Interviewer: The target is the bacterial anaerobic benzoate catabolism transcriptional regulator, possibly one domain of it: MARVTALQHFGTVIRERREELRLTQEELAGQTGFDRTYISLIERGRRNLSLLNICKFAVALRTTPSALLKGVPYGADSD

The starting antibody Fv, numbered sequentially along each chain, is: VH: QVQLVESGGGVVQPGRSLRLSCAASGFTFSRYDMHWVRQAPGKGLEWVAVMAYDGFIKDYVDSVKGRFTISRDNSKNTLYLQMNRLRAEDTAVYYCARNSHLVTGEMPKLAELGMDVWGQGTTVTVSS VL: DIQMTQSPSSLSASVGDRVTITCRASQGRDYPVGWYQQKPGKAPKRLIYANSKLESGVPSRFSGSGSGTEFTLTISSVQPEDFVTYYCLQVTVNRQTFGGGTKVEIK

Co-folded model of the target and the binder:
């Protein structure tokens, strides 16, 4: 089975949380100041992001950076 | 004891400004989103604005966009509403309200949100 | 989702009556609804959240039901202190939308 990367895991967490809050990608873009395309890339695991951008996601998704990063693979699994 | 106390209301002429304050006590203010809600004399409740716990994310009812600014100072446990270019239709009792969910390391469901703690209100009258 | 149509705007009841108040959301994304009570000259008080969950300290004669676009508040046996005004609230992560209110009056 293919390993889940850190970016793929994070992207899934973002998408699932956004859907729980009943936000479209466009609505989340408006709240974070990000482009919708950037959010789409993040959710698909195709874009790395800064710590400060993780914090912006956390606020818009009404949670903490630590909650968004829970279970993120690291070390040998982060490639 | 959880408490919200509004202040800064008064009588002003149209076109003038007022700044409302809401002093919070008895809870970790910096972990809660906050709202303003108003009620015109003899009318129903109207949601006005939200300020997220971080002091950055905010939104407004369309009728006040561009005129009102919500802000917070977490070091003073205080929520603010700056009201510019006031109109007669802004005449109301203004309530401060707390979102019912403490922001933690958990991810609350949407259904757990809402306004659970309210102040007693401050009256704004805009008249000539 | 932007509008909450609350009905009736007023009603008359006697002590002991069953009272039902309805809110209808415009076409929407199934946002949750809360119910609030407001006594004259006082701030609102939340009775129900998450469509049907009773707030701590609220008497069990109050109940909420509904999902999707139609929601109800029921008072199973109205008491003298219940002849006040009620509001529904549609909850989103940012915006909140009140219904127009229902004044419950003594017959």
């Amino acid at each position: 089975m293919a390993r889940v990367t850190a970016l793929q895991h994070f992207g899934t967490v973002i998408r699932e949380r956004r859907e729980e809050l009943r936000l479209t990608q466009e609505e989340l873009a408006g709240q974070t100041g990000f482009d919708r395309t950037y959010i789409s890339l993040i959710e698909r695991g195709r874009r790395n992001l800064s710590l400060l951008n993780i914090c912006k996601f956390a606020v818009a998704l009404r949670t903490t950076p630590s909650a968004l990063l829970k279970g993120v693979p690291y070390g040998a699994d982060s490639d | 004891q959880v408490q919200l106390v509004e202040s800064g209301g008064g009588v002003v002429q149209p076109g003038r400004s007022l700044r409302l304050s809401c002093a919070a006590s008895g809870f970790t203010f910096s972990r809660y989103d906050m709202h303003w809600v108003r009620q015109a004399p003899g009318k129903g409740l109207e949601w006005v604005a939200v300020m997220a716990y971080d002091g950055f994310i905010k939104d407004y009812v369309d009728s006040v966009k561009g005129r009102f600014t919500i802000s917070r100072d977490n070091s003073k446990n205080t929520l603010y509403l700056q009201m510019n270019r006031l109109r007669a239709e802004d005449t109301a009792v203004y309530y401060c309200a707390r979102n019912s969910h403490l922001v933690t390391g958990e991810m609350p469901k949407l259904a757990e949100l809402g306004m659970d703690v309210w102040g007693q209100g401050t009256t704004v009258t805009v008249s000539s | 989702d932007i509008q909450m149509t609350q009905s009736p705007s007023s009603l008359s009841a006697s002590v002991g009556d069953r009272v039902t108040i309805t809110c209808r959301a415009s076409q929407g994304r199934d946002y949750p609804v809360g119910w609030y009570q407001q006594k004259p000259g006082k701030a609102p008080k939340r009775l129900i959240y998450a469509n049907s969950k009773l707030e701590s300290g609220v008497p069990s004669r109050f109940s909420g039901s509904g999902s999707g676009t139609e929601f109800t508040l029921t008072i199973s046996s109205v008491q003298p202190e219940d002849f006040v005004t009620y509001y529904c609230l549609q909850v989103t992560v940012n915006r909140q939308t009140f219904g127009g209110g229902t004044k419950v009056e003594i017959k």

Designer: Every verdict on binding, like every structure, comes from prediction rather than measurement.

Interviewer: What does VH p.Leu110Lys do in CDR-H3?

Designer: Predicted binding is reduced. The leucine rests against target Leu21 and Arg22 and makes a backbone hydrogen bond to Glu20. The variant cannot be placed reliably, but a positive charge probably sits poorly beside a leucine and an arginine.

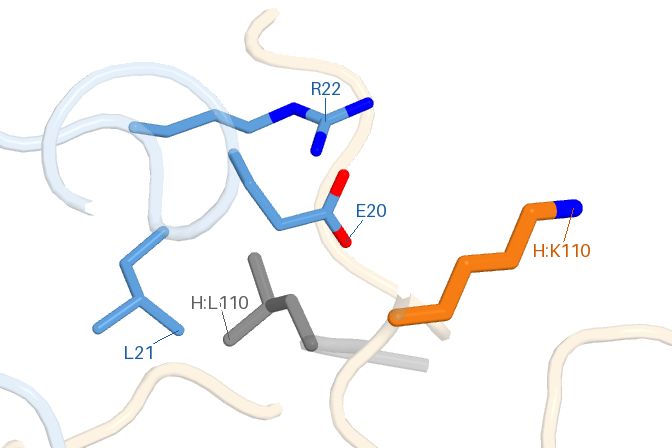
VH p.Leu110Lys overlaid on the earlier pose, with the old side chain gray, the new one orange and target Glu20, Leu21 and Arg22 blue. Each close-up shows one of several predicted models, with close polar atoms joined by dashes; only those that persist from model to model count as bonds in the text.

Interviewer: And VL p.Val93Tyr, in CDR-L3?

Designer: It is disfavored by the calculation. Valine nestles among target Leu21, Leu23 and Arg62, with a backbone hydrogen bond to that arginine. No dependable pose emerges with tyrosine, whose ring may be too large for the space.

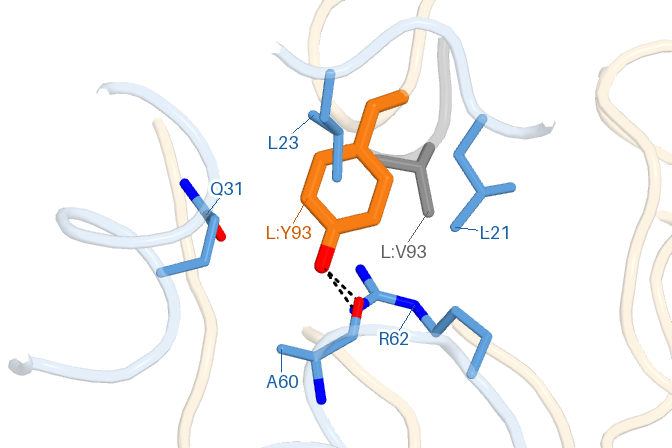
VL p.Val93Tyr with target Leu21, Leu23 and Arg62.

Interviewer: How does VH p.Gly105Asp fare?

Designer: The predicted effect is negative. This CDR-H3 glycine only grazes target Thr64 and Ala67, and the variant's placement is uncertain. A carboxylate might lose water there without finding a charged partner, though the contacts do not settle it.

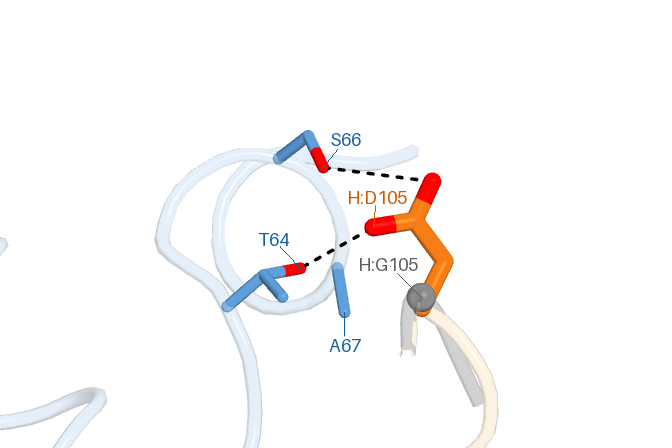
VH p.Gly105Asp with target Thr64, Ser66 and Ala67.

Interviewer: What about VL p.Tyr31Asn, in CDR-L1?

Designer: Predicted binding is essentially unchanged, so the starting design remains the template, the one each step builds on. Asparagine still lies against target Arg22 but lacks tyrosine's hydrogen bond to its backbone. The backbone bond from VH Leu110 to target Glu20 also goes, suggesting that neither bond is essential.

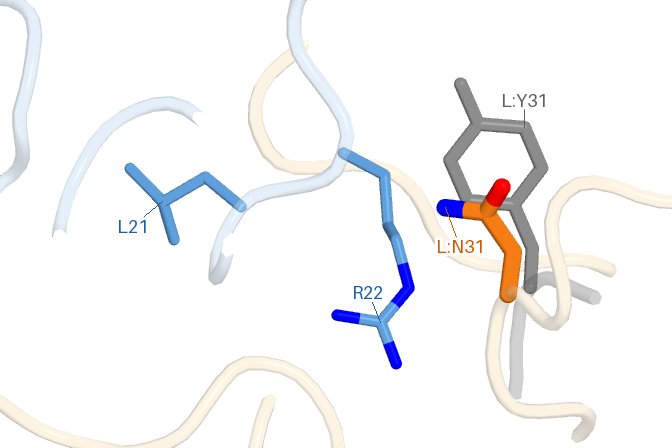
VL p.Tyr31Asn beside target Leu21 and Arg22.

Interviewer: What comes of VH p.Asp54Leu, in CDR-H2?

Designer: A predicted gain, and this becomes the template. Both side chains touch target Val59, but leucine plausibly suits that nonpolar helix residue better than a carboxylate does. Nearby, VH Phe56 now meets target Lys56 and Val59, and VH Tyr53 reaches target Arg62, although VH Glu106 loses its backbone hydrogen bond to target Thr63.

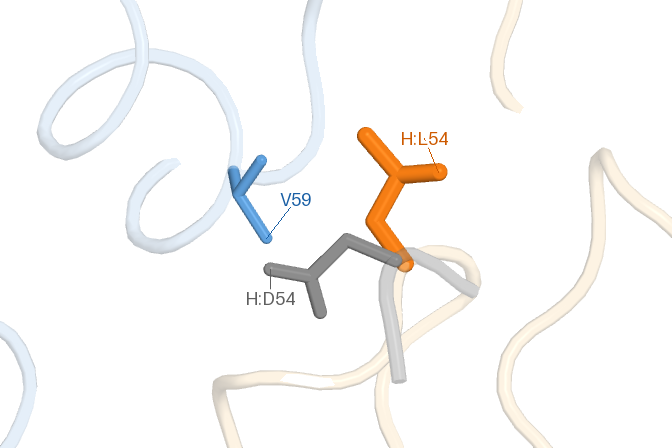
VH p.Asp54Leu beside target Val59.

Interviewer: The next step combines VH p.Tyr53Arg + VH p.Leu110Arg + VL p.Arg29Lys + VL p.Tyr31Val. What happens?

Designer: Predicted binding is greatly reduced, with no trustworthy pose. In the template, VH Tyr53 contacts target Val59 and Arg62 and hydrogen-bonds to the Thr63 backbone. The other replaced residues all engage target Arg22, and VL Arg29 also forms a salt bridge with target Glu27. New positive charges near the target's arginines may hurt, but no single mutation can be blamed.

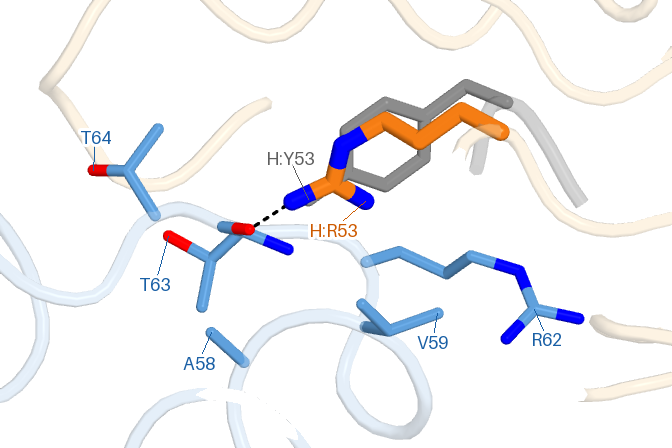
VH p.Tyr53Arg with target Val59, Arg62 and Thr63.

Interviewer: What does VH p.Pro108Asn bring in CDR-H3?

Designer: A large predicted loss. Asparagine keeps the backbone hydrogen bond to target Arg17 but gives up proline's packing against Arg17 and Arg62. Proline also restricts the backbone, so it may help hold the loop in shape.

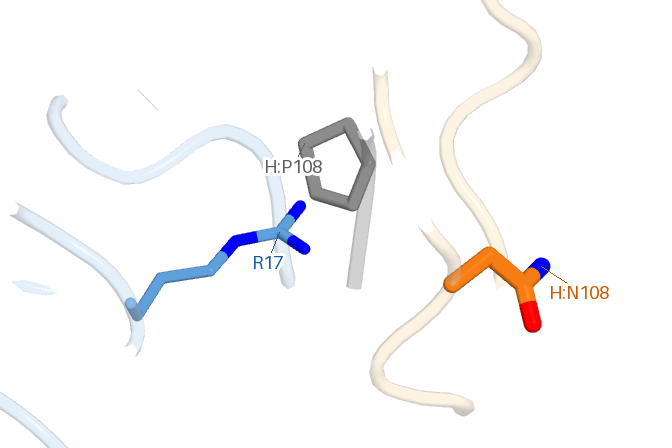
VH p.Pro108Asn near target Arg17, with the old binder overlaid on the new pose.

Interviewer: And VH p.Ile57Val, in CDR-H2?

Designer: The predicted effect is about neutral, and the template keeps isoleucine. Either residue touches target Gln31, Val59 and Ala60, so the smaller branched side chain seems sufficient.

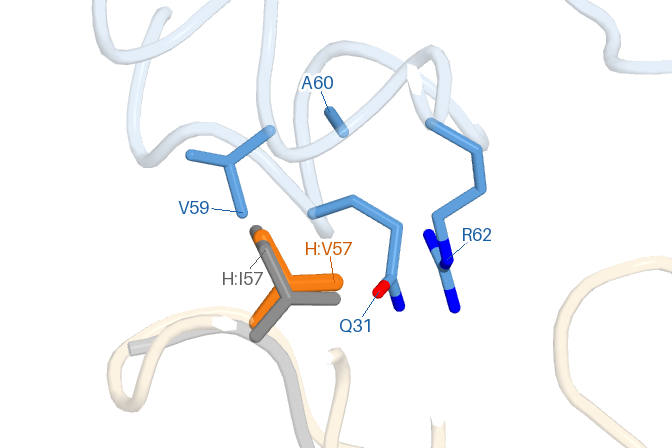
VH p.Ile57Val with target Gln31, Val59 and Ala60.

Interviewer: How does VL p.Asn94Tyr turn out?

Designer: The calculation disfavors it. This CDR-L3 asparagine hydrogen-bonds to target Arg62, whereas tyrosine lies against Gln31, Ala60 and Arg62 and bonds to the Val59 backbone. VH Glu106 regains its backbone bond to target Thr63, and VH Leu113 meets target Arg62 as VH Tyr53 leaves it. The added contacts apparently do not make up for the lost ones, perhaps because the arginine needs a polar partner.

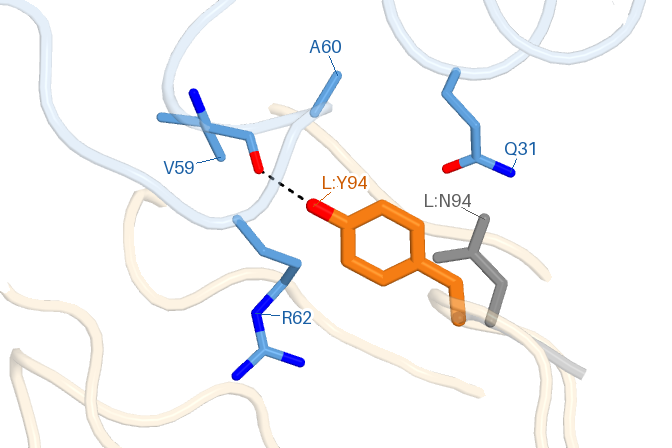
VL p.Asn94Tyr with target Gln31, Val59, Ala60 and Arg62.

Interviewer: What about VH p.Tyr53Ala + p.Leu54Arg + p.Ile57Phe + p.Glu106Leu?

Designer: The predicted effect is strongly negative. The template's VH Tyr53, Leu54 and Ile57 gather around target Val59, while VH Glu106 only brushes target Thr63. The variant has no reliable pose. Disrupting the nonpolar cover over Val59 is a plausible cause, but the mutations cannot be separated.

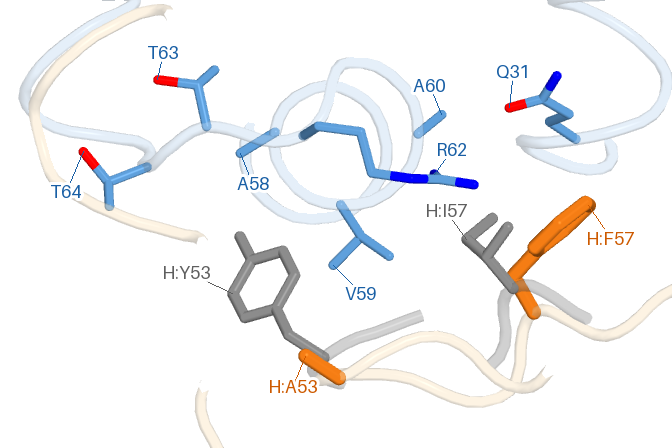
VH p.Ile57Phe + p.Tyr53Ala with target Gln31, Val59, Ala60, Arg62 and Thr63.

Interviewer: What does VH p.Met107Phe do in CDR-H3?

Designer: Predicted binding is improved, and the mutation joins the template. Like methionine, phenylalanine sits against target Arg17, Thr63, Ala67 and Leu68; its rigid ring may fill this partly nonpolar site better. The backbone hydrogen bond from VH Glu106 to target Thr63 returns, while that from VH Pro108 to target Arg17 is lost.

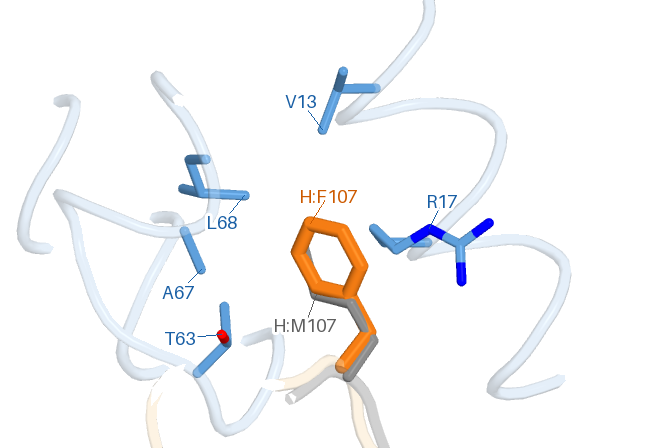
VH p.Met107Phe among target Val13, Arg17, Thr63, Ala67 and Leu68.

Interviewer: And VH p.Tyr53Leu + VH p.Val103Asn + VL p.Arg29Tyr + VL p.Asp30Gln?

Designer: That step is heavily disfavored by the calculation. It replaces VH Tyr53 and Val103, which both engage target Arg62 and Thr63, and removes the charges pairing VL Arg29 with target Glu27 and VL Asp30 with target Arg22. Without a credible pose or separate variants, the cause stays open.

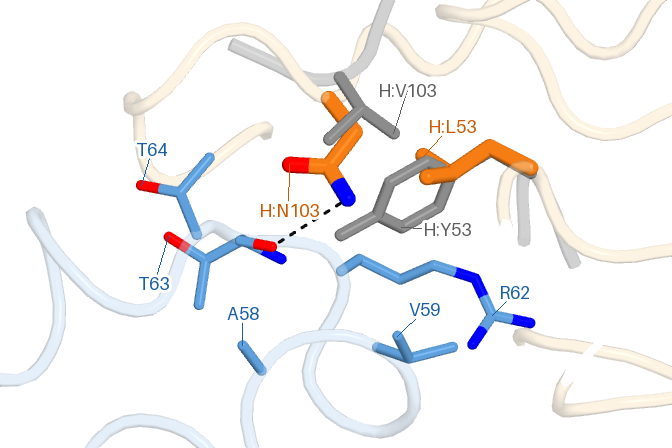
VH p.Tyr53Leu + p.Val103Asn with target Val59, Arg62 and Thr63.

Interviewer: How does VH p.Asp33Ile fare in CDR-H1?

Designer: Predicted binding is sharply reduced. Aspartate lies against target Arg62 and forms a salt bridge that isoleucine cannot make. The variant's position is unresolved, but this lone mutation suggests that the charge pair anchors the interface.

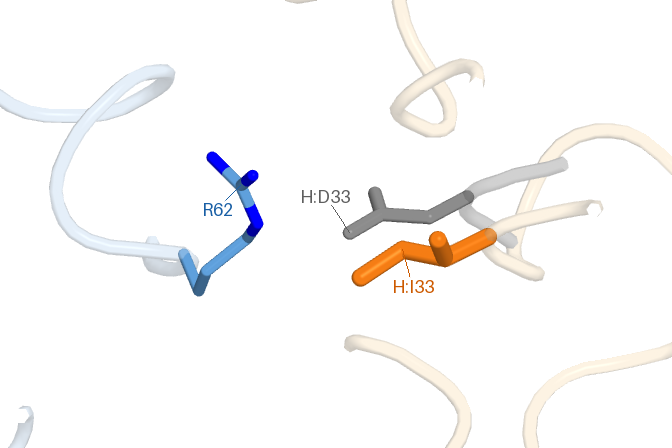
VH p.Asp33Ile beside target Arg62.

Interviewer: What follows from VH p.Ala52Asp + VH p.Leu54Phe + VH p.Pro108Ala + VL p.Asp30Gly?

Designer: There is a large predicted loss. VH Asp52 presses a charge against target Val59, which alanine hardly reaches, while VH Phe54 keeps leucine's contact there. VH Ala108 trades proline's packing on target Leu21 and Arg62 for a backbone hydrogen bond to Arg17, and VL Gly30 loses the salt bridge to target Arg22.

Elsewhere, VH Tyr53 and Val103 leave target Arg62 and VH Glu106 loses its bond to target Thr63, though VL Asn94 gains one to target Gln31. The earlier asparagine result makes removing proline a suspect, but this step does not isolate it.

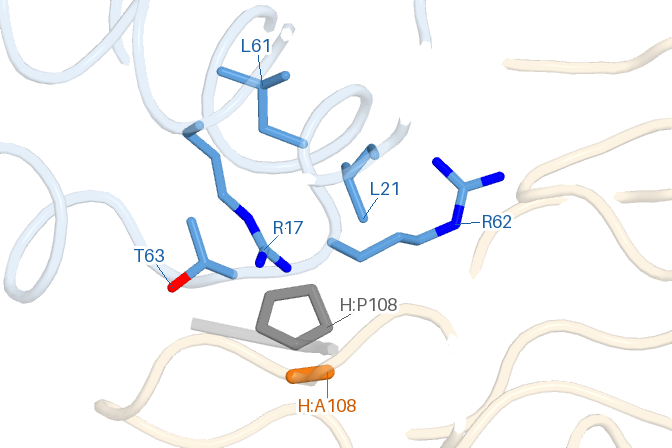
VH p.Pro108Ala with target Arg17, Leu21 and Arg62.

Interviewer: And VL p.Asp30Ala alone, in CDR-L1?

Designer: Predicted binding is about unchanged, and the template stays. The salt bridge to target Arg22 gives way to a glancing contact. That bridge seems to add little, perhaps because water satisfies the charges almost as well.

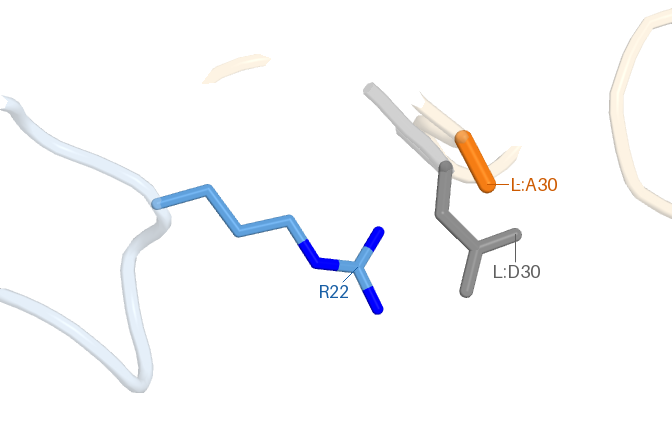
VL p.Asp30Ala beside target Arg22.

Interviewer: What about VH p.Leu102Met + p.Val103Ile + p.Gly105Asn + p.Glu106Asp, all in CDR-H3?

Designer: The set is favored by the calculation, and all four enter the template. VH Asn105 rests on target Thr64 and hydrogen-bonds to Thr64 and Ser66, where glycine only skims the surface. VH Ile103 keeps valine's contacts with target Arg62 and Thr63, VH Asp106 keeps the backbone bond to Thr63, and VH residue 102 has no steady contact either way.

VH Pro108 also regains its packing and backbone bond with target Arg17, while VH Tyr53 leaves target Arg62. The neutral amide's new bonds are an appealing explanation, given the predicted loss with aspartate at VH 105, but the credit belongs to the group.

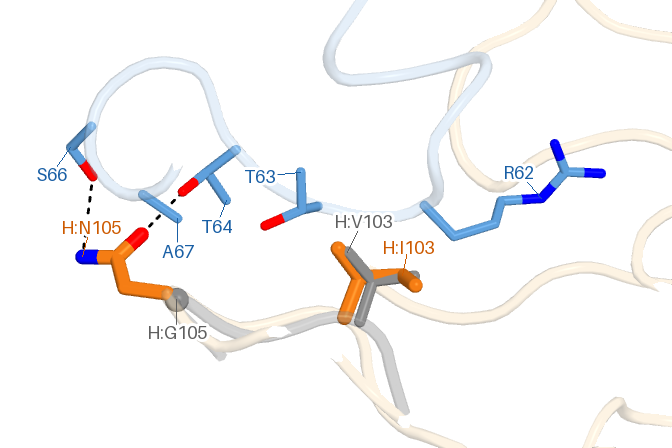
VH p.Val103Ile + p.Gly105Asn with target Arg62, Thr63, Thr64 and Ser66.

Interviewer: What does VH p.Leu54Phe do by itself?

Designer: There is no clear predicted gain or loss, so leucine stays. Phenylalanine touches target Val59 more lightly, while VH Tyr53 recovers contact with target Arg62. Either hydrophobic side chain seems acceptable here.

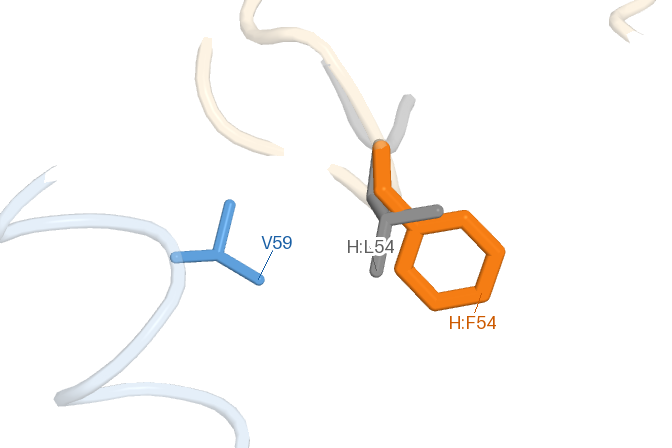
VH p.Leu54Phe beside target Val59.

Interviewer: And VH p.Phe56Arg, in CDR-H2?

Designer: Predicted binding is reduced. Phenylalanine lies against target Lys56 and Val59; arginine keeps only the lysine contact and brings like charges together, which probably explains the cost. VH Ile57 also loses target Thr32, although VH Tyr53 gains contact with target Arg62 and VL Asn94 bonds to target Gln31.

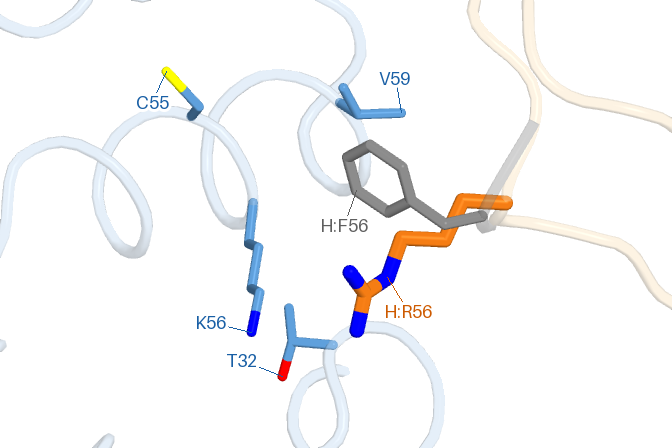
VH p.Phe56Arg with target Thr32, Lys56 and Val59.

Interviewer: Which design comes out best overall?

Designer: The one carrying VH p.Asp54Leu + p.Leu102Met + p.Val103Ile + p.Gly105Asn + p.Glu106Asp + p.Met107Phe, with VL unaltered. Its predicted binding is greatly improved over the start, and its interface is modelled with moderate confidence.

Its sequence is: VH: QVQLVESGGGVVQPGRSLRLSCAASGFTFSRYDMHWVRQAPGKGLEWVAVMAYLGFIKDYVDSVKGRFTISRDNSKNTLYLQMNRLRAEDTAVYYCARNSHMITNDFPKLAELGMDVWGQGTTVTVSS VL: DIQMTQSPSSLSASVGDRVTITCRASQGRDYPVGWYQQKPGKAPKRLIYANSKLESGVPSRFSGSGSGTEFTLTISSVQPEDFVTYYCLQVTVNRQTFGGGTKVEIK

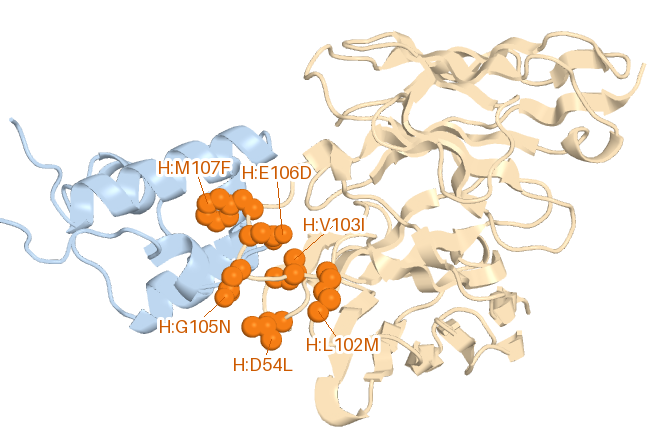
The whole final complex, with the target pale blue, the binder pale orange and side chains that differ from the start as orange spheres.

Interviewer: So what does this target want from a binder?

Designer: The predictions favor surrounding Arg62, in a target loop, with an acid at VH 33, a compact nonpolar residue at VL 93 and a small hydrogen-bonding partner at VL 94. Around target Val59 they favor hydrophobic side chains at VH 54, 56 and 57, alongside VH Tyr53, whose own contribution is never isolated. In CDR-H3 they favor phenylalanine at 107, proline at 108 and leucine at 110, plus, as part of a combined change, a neutral amide at 105 facing target Thr64 and Ser66.

They disfavor positive charge at VH 56 or 110, aspartate at VH 54 or 105, bulky tyrosine at VL 93 or 94 and, most strongly among single mutations, replacing VH Asp33 or Pro108. VL 30 and 31 appear more forgiving, so a modelled salt bridge or hydrogen bond does not by itself show that a position matters.